The binder, a nanobody, covers a mostly helical surface of its target, a cytotoxic translational repressor of a toxin-antitoxin stability system from an unclassified member of Candidatus Nanohaloarchaea. Valines and leucines lie there among charged side chains, beside two aromatic residues on a strand. All structures and binding outcomes described here come from computation, and none has been measured.

Target sequence: MNYSFKETAKNSLEELDVDEVKEILRLIEEMIEEGFSHPKVKMIKERNGDWVYRLKVDRENTNHRVFLDYVEGDIKILDIMHRDVAYEGKYGNG

Starting nanobody: DVQLQASGGGSVQAGGSLRLSCVASQNIESLFGMGWYRQVPGSQRERVALITDVIILYAGSVEGRFTISRDNAKNSIYLQMNNLKPEDSAVYYCRADPDDYYWGQGTQVTVSS

Predicted structure:
């Protein structure tokens, strides 16, 4: 199972401390190994009505939400946001 | 406890290119990542680039102009700097992120108008 980052998600990582980047990547890899039954993964409904996967990162001092799609066997990381702002926009319908 | 030595700095006219090198004292394959940082006197250091096994990240001010690369066989990382601007003038440092707390000697880059 391969994964890639959309430019928006990459730009978010560029603004984070390296410790935060490390923890986020570790948890993405953990999700890939365990699959979407991973306890930190949930499907949520976007404001536009579409469904997306959300990986919850709450480890050490890293508190982020990773939003992703799974299409044709590939994972695409769409957005990475701090928990405090993650649901204020397109993902706010919970 | 990775010791790192940055080199390759110098003086260049705006629009020019430089290539920085950083050699590690030990195997870099097991590290999470390696980074280039820069500092102008009186300011905090800023991360310029980070290379890991899965992603390469750049500061917005250098994106499209700088390229980080890694050679595990030589325990080295590099920073190719193209289209240099006076704002890129700084002392450049490399480190093993996030595990390296020592900055060592940097290499001075000076870009003239």
């Amino acid at each position: 199972m391969n994964y890639s980052f959309k430019e928006t998600a990459k730009n978010s990582l560029e603004e984070l401390d390296v410790d935060e980047v490390k923890e986020i990547l570790r948890l993405i890899e953990e999700m890939i190994e365990e699959g979407f039954s991973h306890p930190k993964v949930k499907m949520i409904k976007e404001r536009n009505g579409d469904w997306v996967y959300r990986l919850k990162v709450d480890r050490e001092n890293t508190n982020h939400r990773v939003f992703l799609d799974y299409v044709e066997g590939d994972i695409k990381i769409l957005d990475i946001m701090h928990r405090d702002v993650a649901y204020e926009g397109k993902y706010g319908n919970g | 406890d990775v010791q790192l030595q940055a080199s390759g700095g110098g003086s260049v006219q705006a629009g020019g290119s430089l290539r920085l090198s950083c050699v590690a004292s030990q195997n870099i394959e097991s590290l999470f990542g390696m980074g280039w940082y820069r500092q102008v006197p009186g300011s905090q250091r800023e991360r310029v680039a980070l290379i890991t096994d899965v992603i390469i990240l750049y500061a917005g001010s250098v994106e499209g102009r700088f390229t980080i690369s890694r050679d595990n066989a030589k325990n080295s990382i590099y920073l190719q700097m193209n289209n240099l601007k006076p704002e890129d003038s700084a002392v450049y440092y490399c480190r093993a992120d996030p595990d390296d707390y020592y900055w060592g000697q940097g290499t001075q880059v000076t870009v003239s108008s």

At the start, the nanobody's Phe32, Leu50, Val54, Ile55, Leu57, Asp97 and Pro98 rest against this surface, while its framework residue Arg47 hydrogen-bonds to the backbone of target Glu14 and Leu16. Each mutant is made from and compared with the baseline, the best design so far.

## Mutant 1: F32L

With F32L, predicted affinity decreases sharply. Phe32 in CDR1 lies across target Val18, Val21, Lys22 and Leu25, whereas the mutant cannot be placed reliably on the target. Leucine is still hydrophobic, but probably covers this patch less well than a flat ring. The starting design remains the baseline.

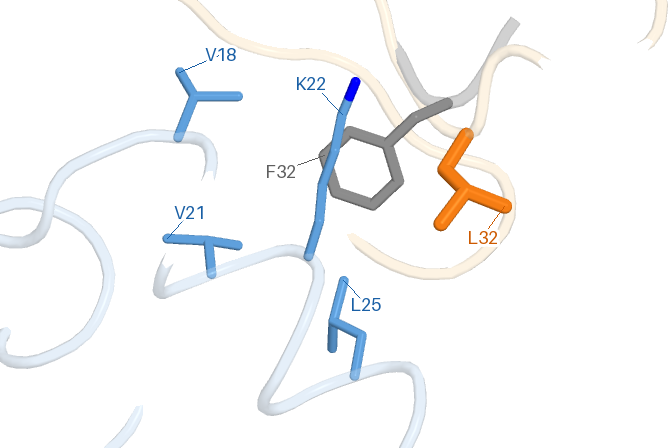
F32L beside target Val18, Val21, Lys22 and Leu25, with the old side chain gray, the new one orange and target residues blue. Only one of the repeated predictions is pictured each time, with dashes for its possible hydrogen bonds; the text goes by what most predictions agree on, which may be fewer bonds.

## Mutant 2: L50H

L50H is predicted to bind far worse and is dropped. Leu50 in CDR2 makes a nonpolar contact with target Val18. No dependable binding arrangement emerges with histidine, perhaps because its polar ring is a poor partner for valine.

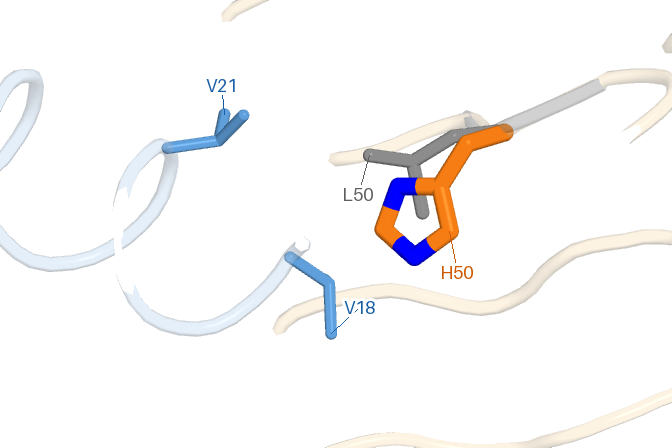
L50H, overlaid on the baseline pose, with target Val18 and Val21.

## Mutant 3: L57F/Y58Q

The pair L57F/Y58Q comes out far behind in the prediction. In CDR2, Leu57 nestles among target Lys10, Leu13, Glu14 and Val21, and the backbone of binder Tyr58 hydrogen-bonds to that glutamate. The mutant's placement is uncertain. Glutamine could in principle keep a backbone bond, so crowding by phenylalanine is plausible, but the two effects cannot be separated.

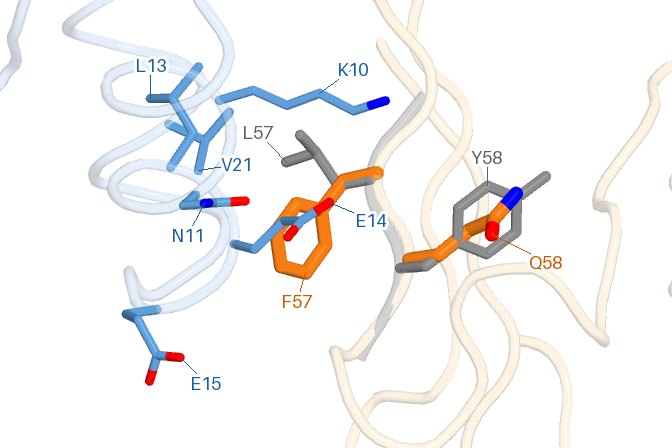
L57F/Y58Q on the baseline pose, near target Lys10, Leu13, Glu14 and Val21.

## Mutant 4: I55P/L57F

Computed binding goes down steeply with I55P/L57F. The binder's Ile55 normally leans on target Phe5, but this mutant yields no trustworthy complex. Proline restricts the backbone and may distort CDR2. Phenylalanine at 57 is again a suspect, though it is not tested alone.

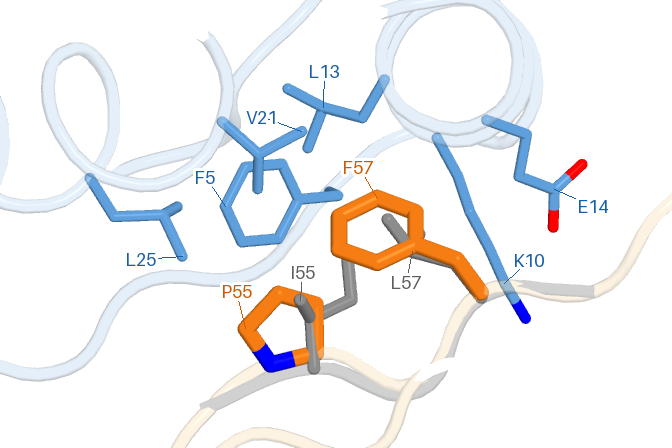
I55P/L57F on the baseline pose, near target Phe5, Lys10, Leu13 and Val21.

## Mutant 5: F32W/T52V

The modelled interface deteriorates badly under F32W/T52V. Tryptophan enlarges the ring that covers target Val21 and its neighbours, while valine removes the hydroxyl of a CDR2 threonine that only grazes target Leu25. The larger ring may not fit, but without a reliable pose neither substitution can be singled out.

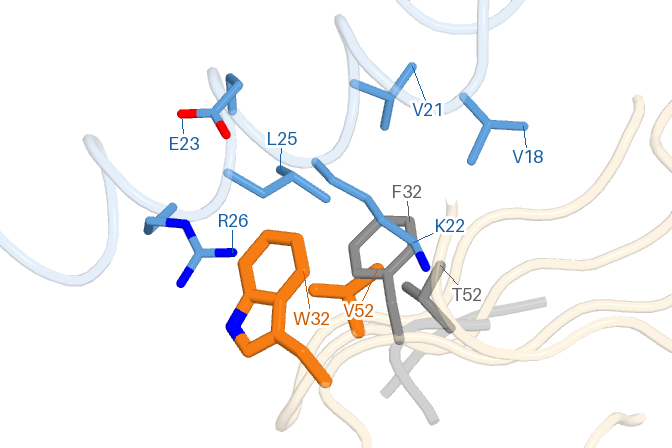
F32W/T52V with target Val18, Val21, Lys22, Glu23, Leu25 and Arg26.

## Mutant 6: D97R

Predicted affinity decreases greatly with D97R. Asp97 in CDR3 sits against target Val18, and the arginine mutant has no well-defined position on the target. A positive charge might seem suited to a surface with so many acidic residues, but the immediate partner here is a valine, and the long side chain may lack room.

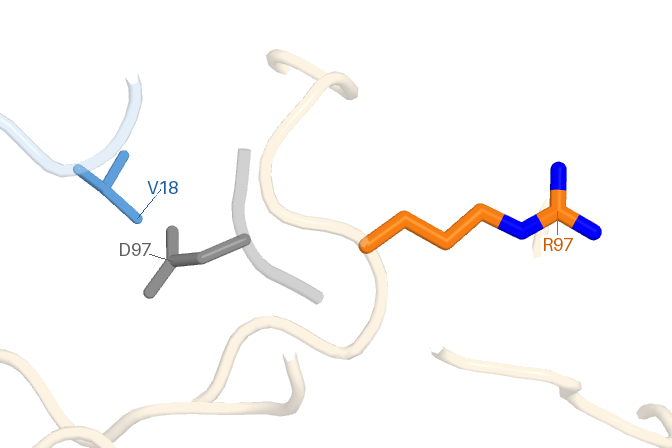
D97R overlaid on the baseline pose, next to target Val18.

## Mutant 7: F32L/L57S

F32L/L57S is predicted to bind much worse. It shrinks two binder side chains that both touch target Val21 and together reach from Lys10 to Leu25, and no convincing complex results. F32L already causes a large loss alone, so the cost of serine is unknown.

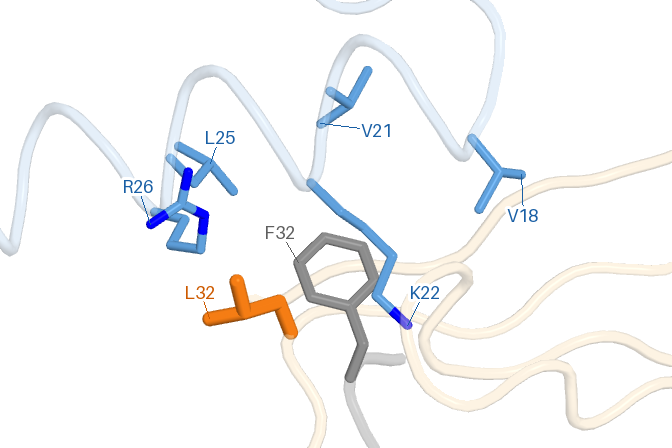
The F32L substitution with target Val18, Val21, Lys22, Leu25 and Arg26.

## Mutant 8: T52P

T52P comes out far behind in the prediction, leaving the starting design as the baseline. The binder's Thr52 hardly reaches target Leu25, so its contacts do not explain why the mutant loses a dependable pose. Proline removes a backbone NH and may disturb the shape of CDR2.

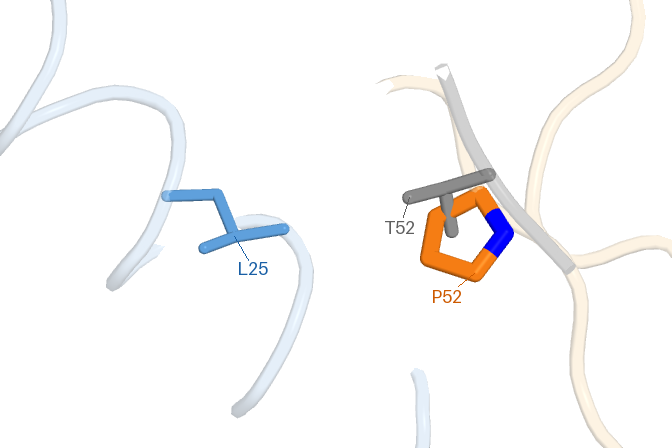
T52P overlaid on the baseline pose, next to target Leu25.

## Mutant 9: V54M

With V54M, predicted affinity increases, and this mutant becomes the baseline. Val54 in CDR2 packs only against target Leu25, while methionine also reaches Tyr3 and Ile28. Its long, flexible, nonpolar chain appears to fill space between the target's helix and strand.

Elsewhere, binder Ile55 gains contact with target Leu13, and framework Glu63 forms a salt bridge with target Lys10. Binder Pro98 loses its contact with target Asp19.

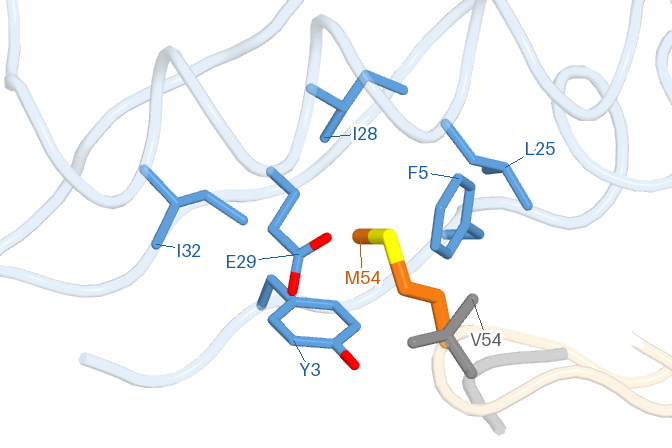
V54M with target Tyr3, Phe5, Leu25, Ile28, Glu29 and Ile32.

## Mutant 10: I55E

Computed binding goes down sharply with I55E. In the new baseline, binder Ile55 is surrounded by target Phe5, Lys10, Leu13 and Leu25; with glutamate, the nanobody cannot be positioned with confidence. Burying a charge among mostly nonpolar neighbours probably costs more than the lysine could repay.

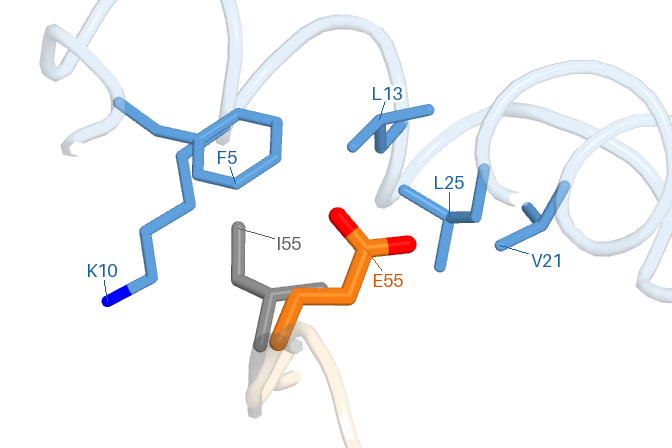
I55E on the baseline pose, near target Phe5, Lys10, Leu13 and Leu25.

## Mutant 11: M54T

The modelled interface deteriorates greatly with M54T, so methionine stays. Threonine merely brushes target Tyr3, Leu25 and Glu29, and no longer reaches Ile28. The contact of binder Ile55 with target Leu13 and the salt bridge to target Lys10 both disappear, although binder Phe32 picks up target Val18. A short, polar side chain seems unable to fill this site.

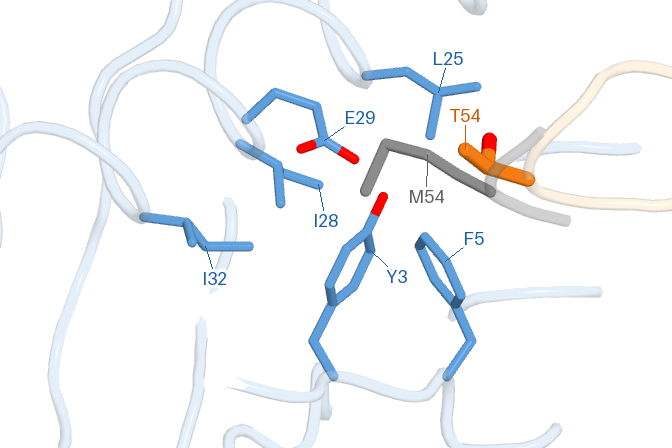
M54T with target Tyr3, Phe5, Leu25, Ile28, Glu29 and Ile32.

## Mutant 12: I56K/L57S

I56K/L57S is predicted to bind far worse. In CDR2, Ile56 only skims target Lys10 and Glu14, while Leu57 presses on Leu13, Glu14 and Val21 of the target. The mutant's contacts cannot be read reliably. Losing leucine's nonpolar bulk is a likely cause, though the new lysine may contribute.

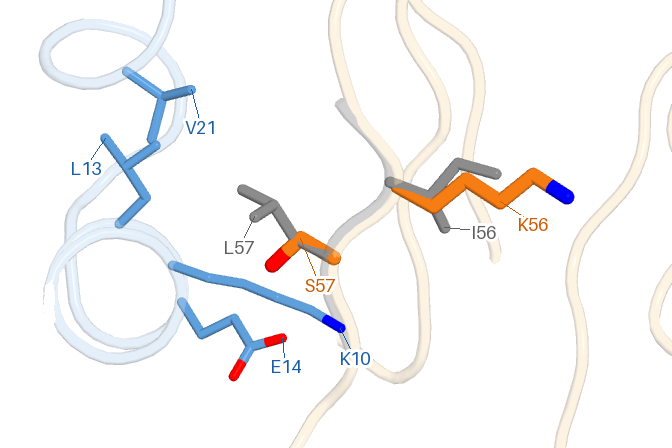
I56K/L57S on the baseline pose, near target Lys10, Leu13, Glu14 and Val21.

## Mutant 13: D97R

D97R, now made alongside Met54, again comes out far behind in the prediction. Binder Asp97 still rests on target Val18 in the baseline, and arginine again leaves the pose unresolved. The added packing in CDR2 evidently does not compensate for this change in CDR3.

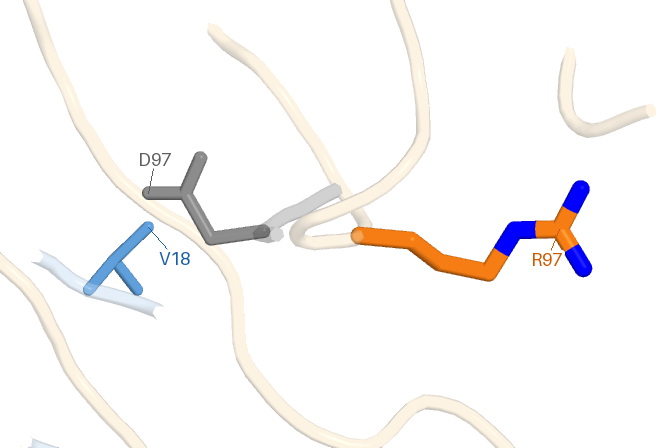
D97R overlaid on the pose of the Met54 baseline, next to target Val18.

## Mutant 14: P98H

Computed binding is essentially unchanged by P98H, which is not carried forward. Pro98 in CDR3 lies against target Val18 and Lys22, whereas histidine makes a backbone hydrogen bond with Lys22. The lost packing and the new bond may roughly cancel.

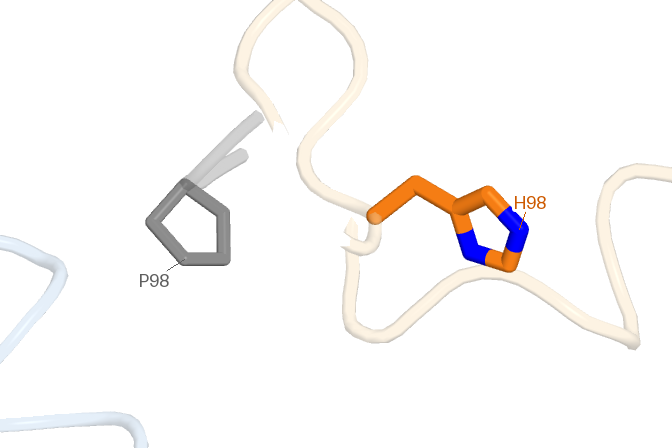
P98H with the old binder laid onto the new pose and no target residue close enough to be drawn.

## Mutant 15: P98Q/Y101H

The modelled interface improves with P98Q/Y101H, and both CDR3 substitutions join Met54 in the baseline. Gln98 trades proline's packing for a backbone hydrogen bond with target Lys22. Where Tyr101 has no consistent contact, His101 touches target Val18 and hydrogen-bonds to Asp19. Binder Phe32 also gains target Val18, while binder Ile55 loses target Leu13.

Histidine's small polar ring seems well suited to adjoining nonpolar and acidic residues. Since a similar trade at 98 is neutral in P98H, it is tempting to credit His101, but no mutant isolates it.

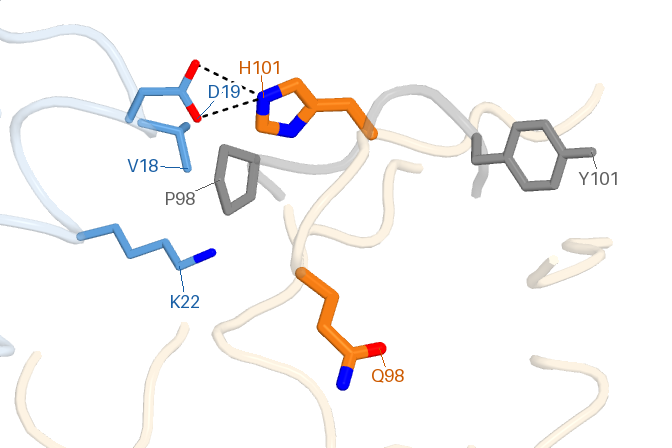
P98Q/Y101H with target Val18, Asp19 and Lys22, the old binder laid onto the new pose.

## Mutant 16: M54Y/Q98R

Predicted affinity decreases steeply with M54Y/Q98R, and neither substitution is kept. The binder's Tyr54 contacts target Leu25 and Glu29, giving up methionine's packing on Tyr3 and Ile28, while its Arg98 retains the backbone bond with target Lys22. This suggests that a rigid ring cannot follow methionine's path, although an effect of arginine is not excluded.

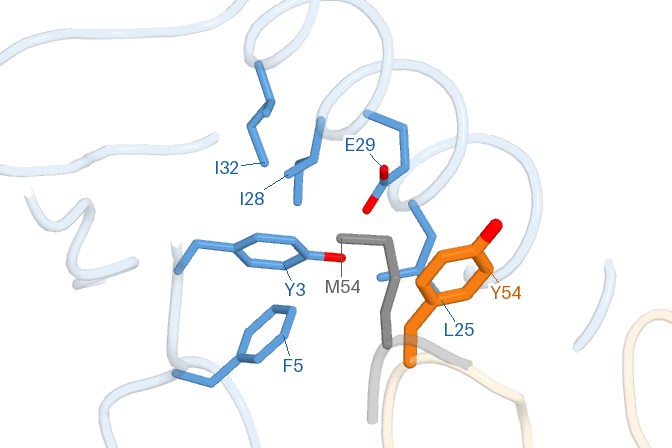
The M54Y substitution with target Tyr3, Phe5, Leu25, Ile28, Glu29 and Ile32.

## What the target wants from a binder

The best design overall carries V54M/P98Q/Y101H and is predicted to bind far better than the start, with a confidently modelled interface.

Final nanobody: DVQLQASGGGSVQAGGSLRLSCVASQNIESLFGMGWYRQVPGSQRERVALITDMIILYAGSVEGRFTISRDNAKNSIYLQMNNLKPEDSAVYYCRADQDDHYWGQGTQVTVSS

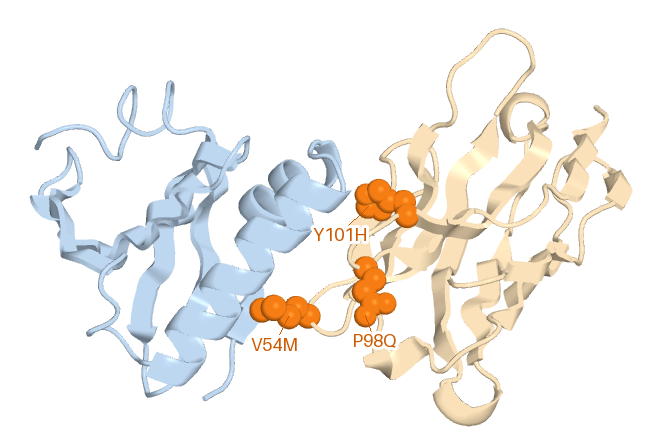
The final complex, with the target pale blue, the binder pale orange and the side chains that differ from the start as orange spheres.

The predictions favor closely fitted hydrophobic side chains at the centre of the site. On the binder, that means phenylalanine at 32 over target Val18, Val21, Lys22 and Leu25, and aliphatic residues at 50, 55 and 57 against target Val18, Phe5 and Leu13, respectively. At 54, methionine does best of the residues tried, reaching target Tyr3 and Ile28.

Around this core, the favored design makes polar contacts: binder Arg47 with the target backbone, the backbone of Tyr58 with target Glu14, Glu63 with target Lys10, and the paired Gln98 and His101 with target Lys22 and Asp19. Position 98 appears to tolerate some variety.

The predictions argue against leucine at 32, histidine at 50, proline at 52, threonine at 54, glutamate at 55 and arginine at 97. Larger aromatics at 32, 54 and 57, proline at 55 and serine at 57 also look unfavorable, but that evidence is weaker because each comes with a second substitution.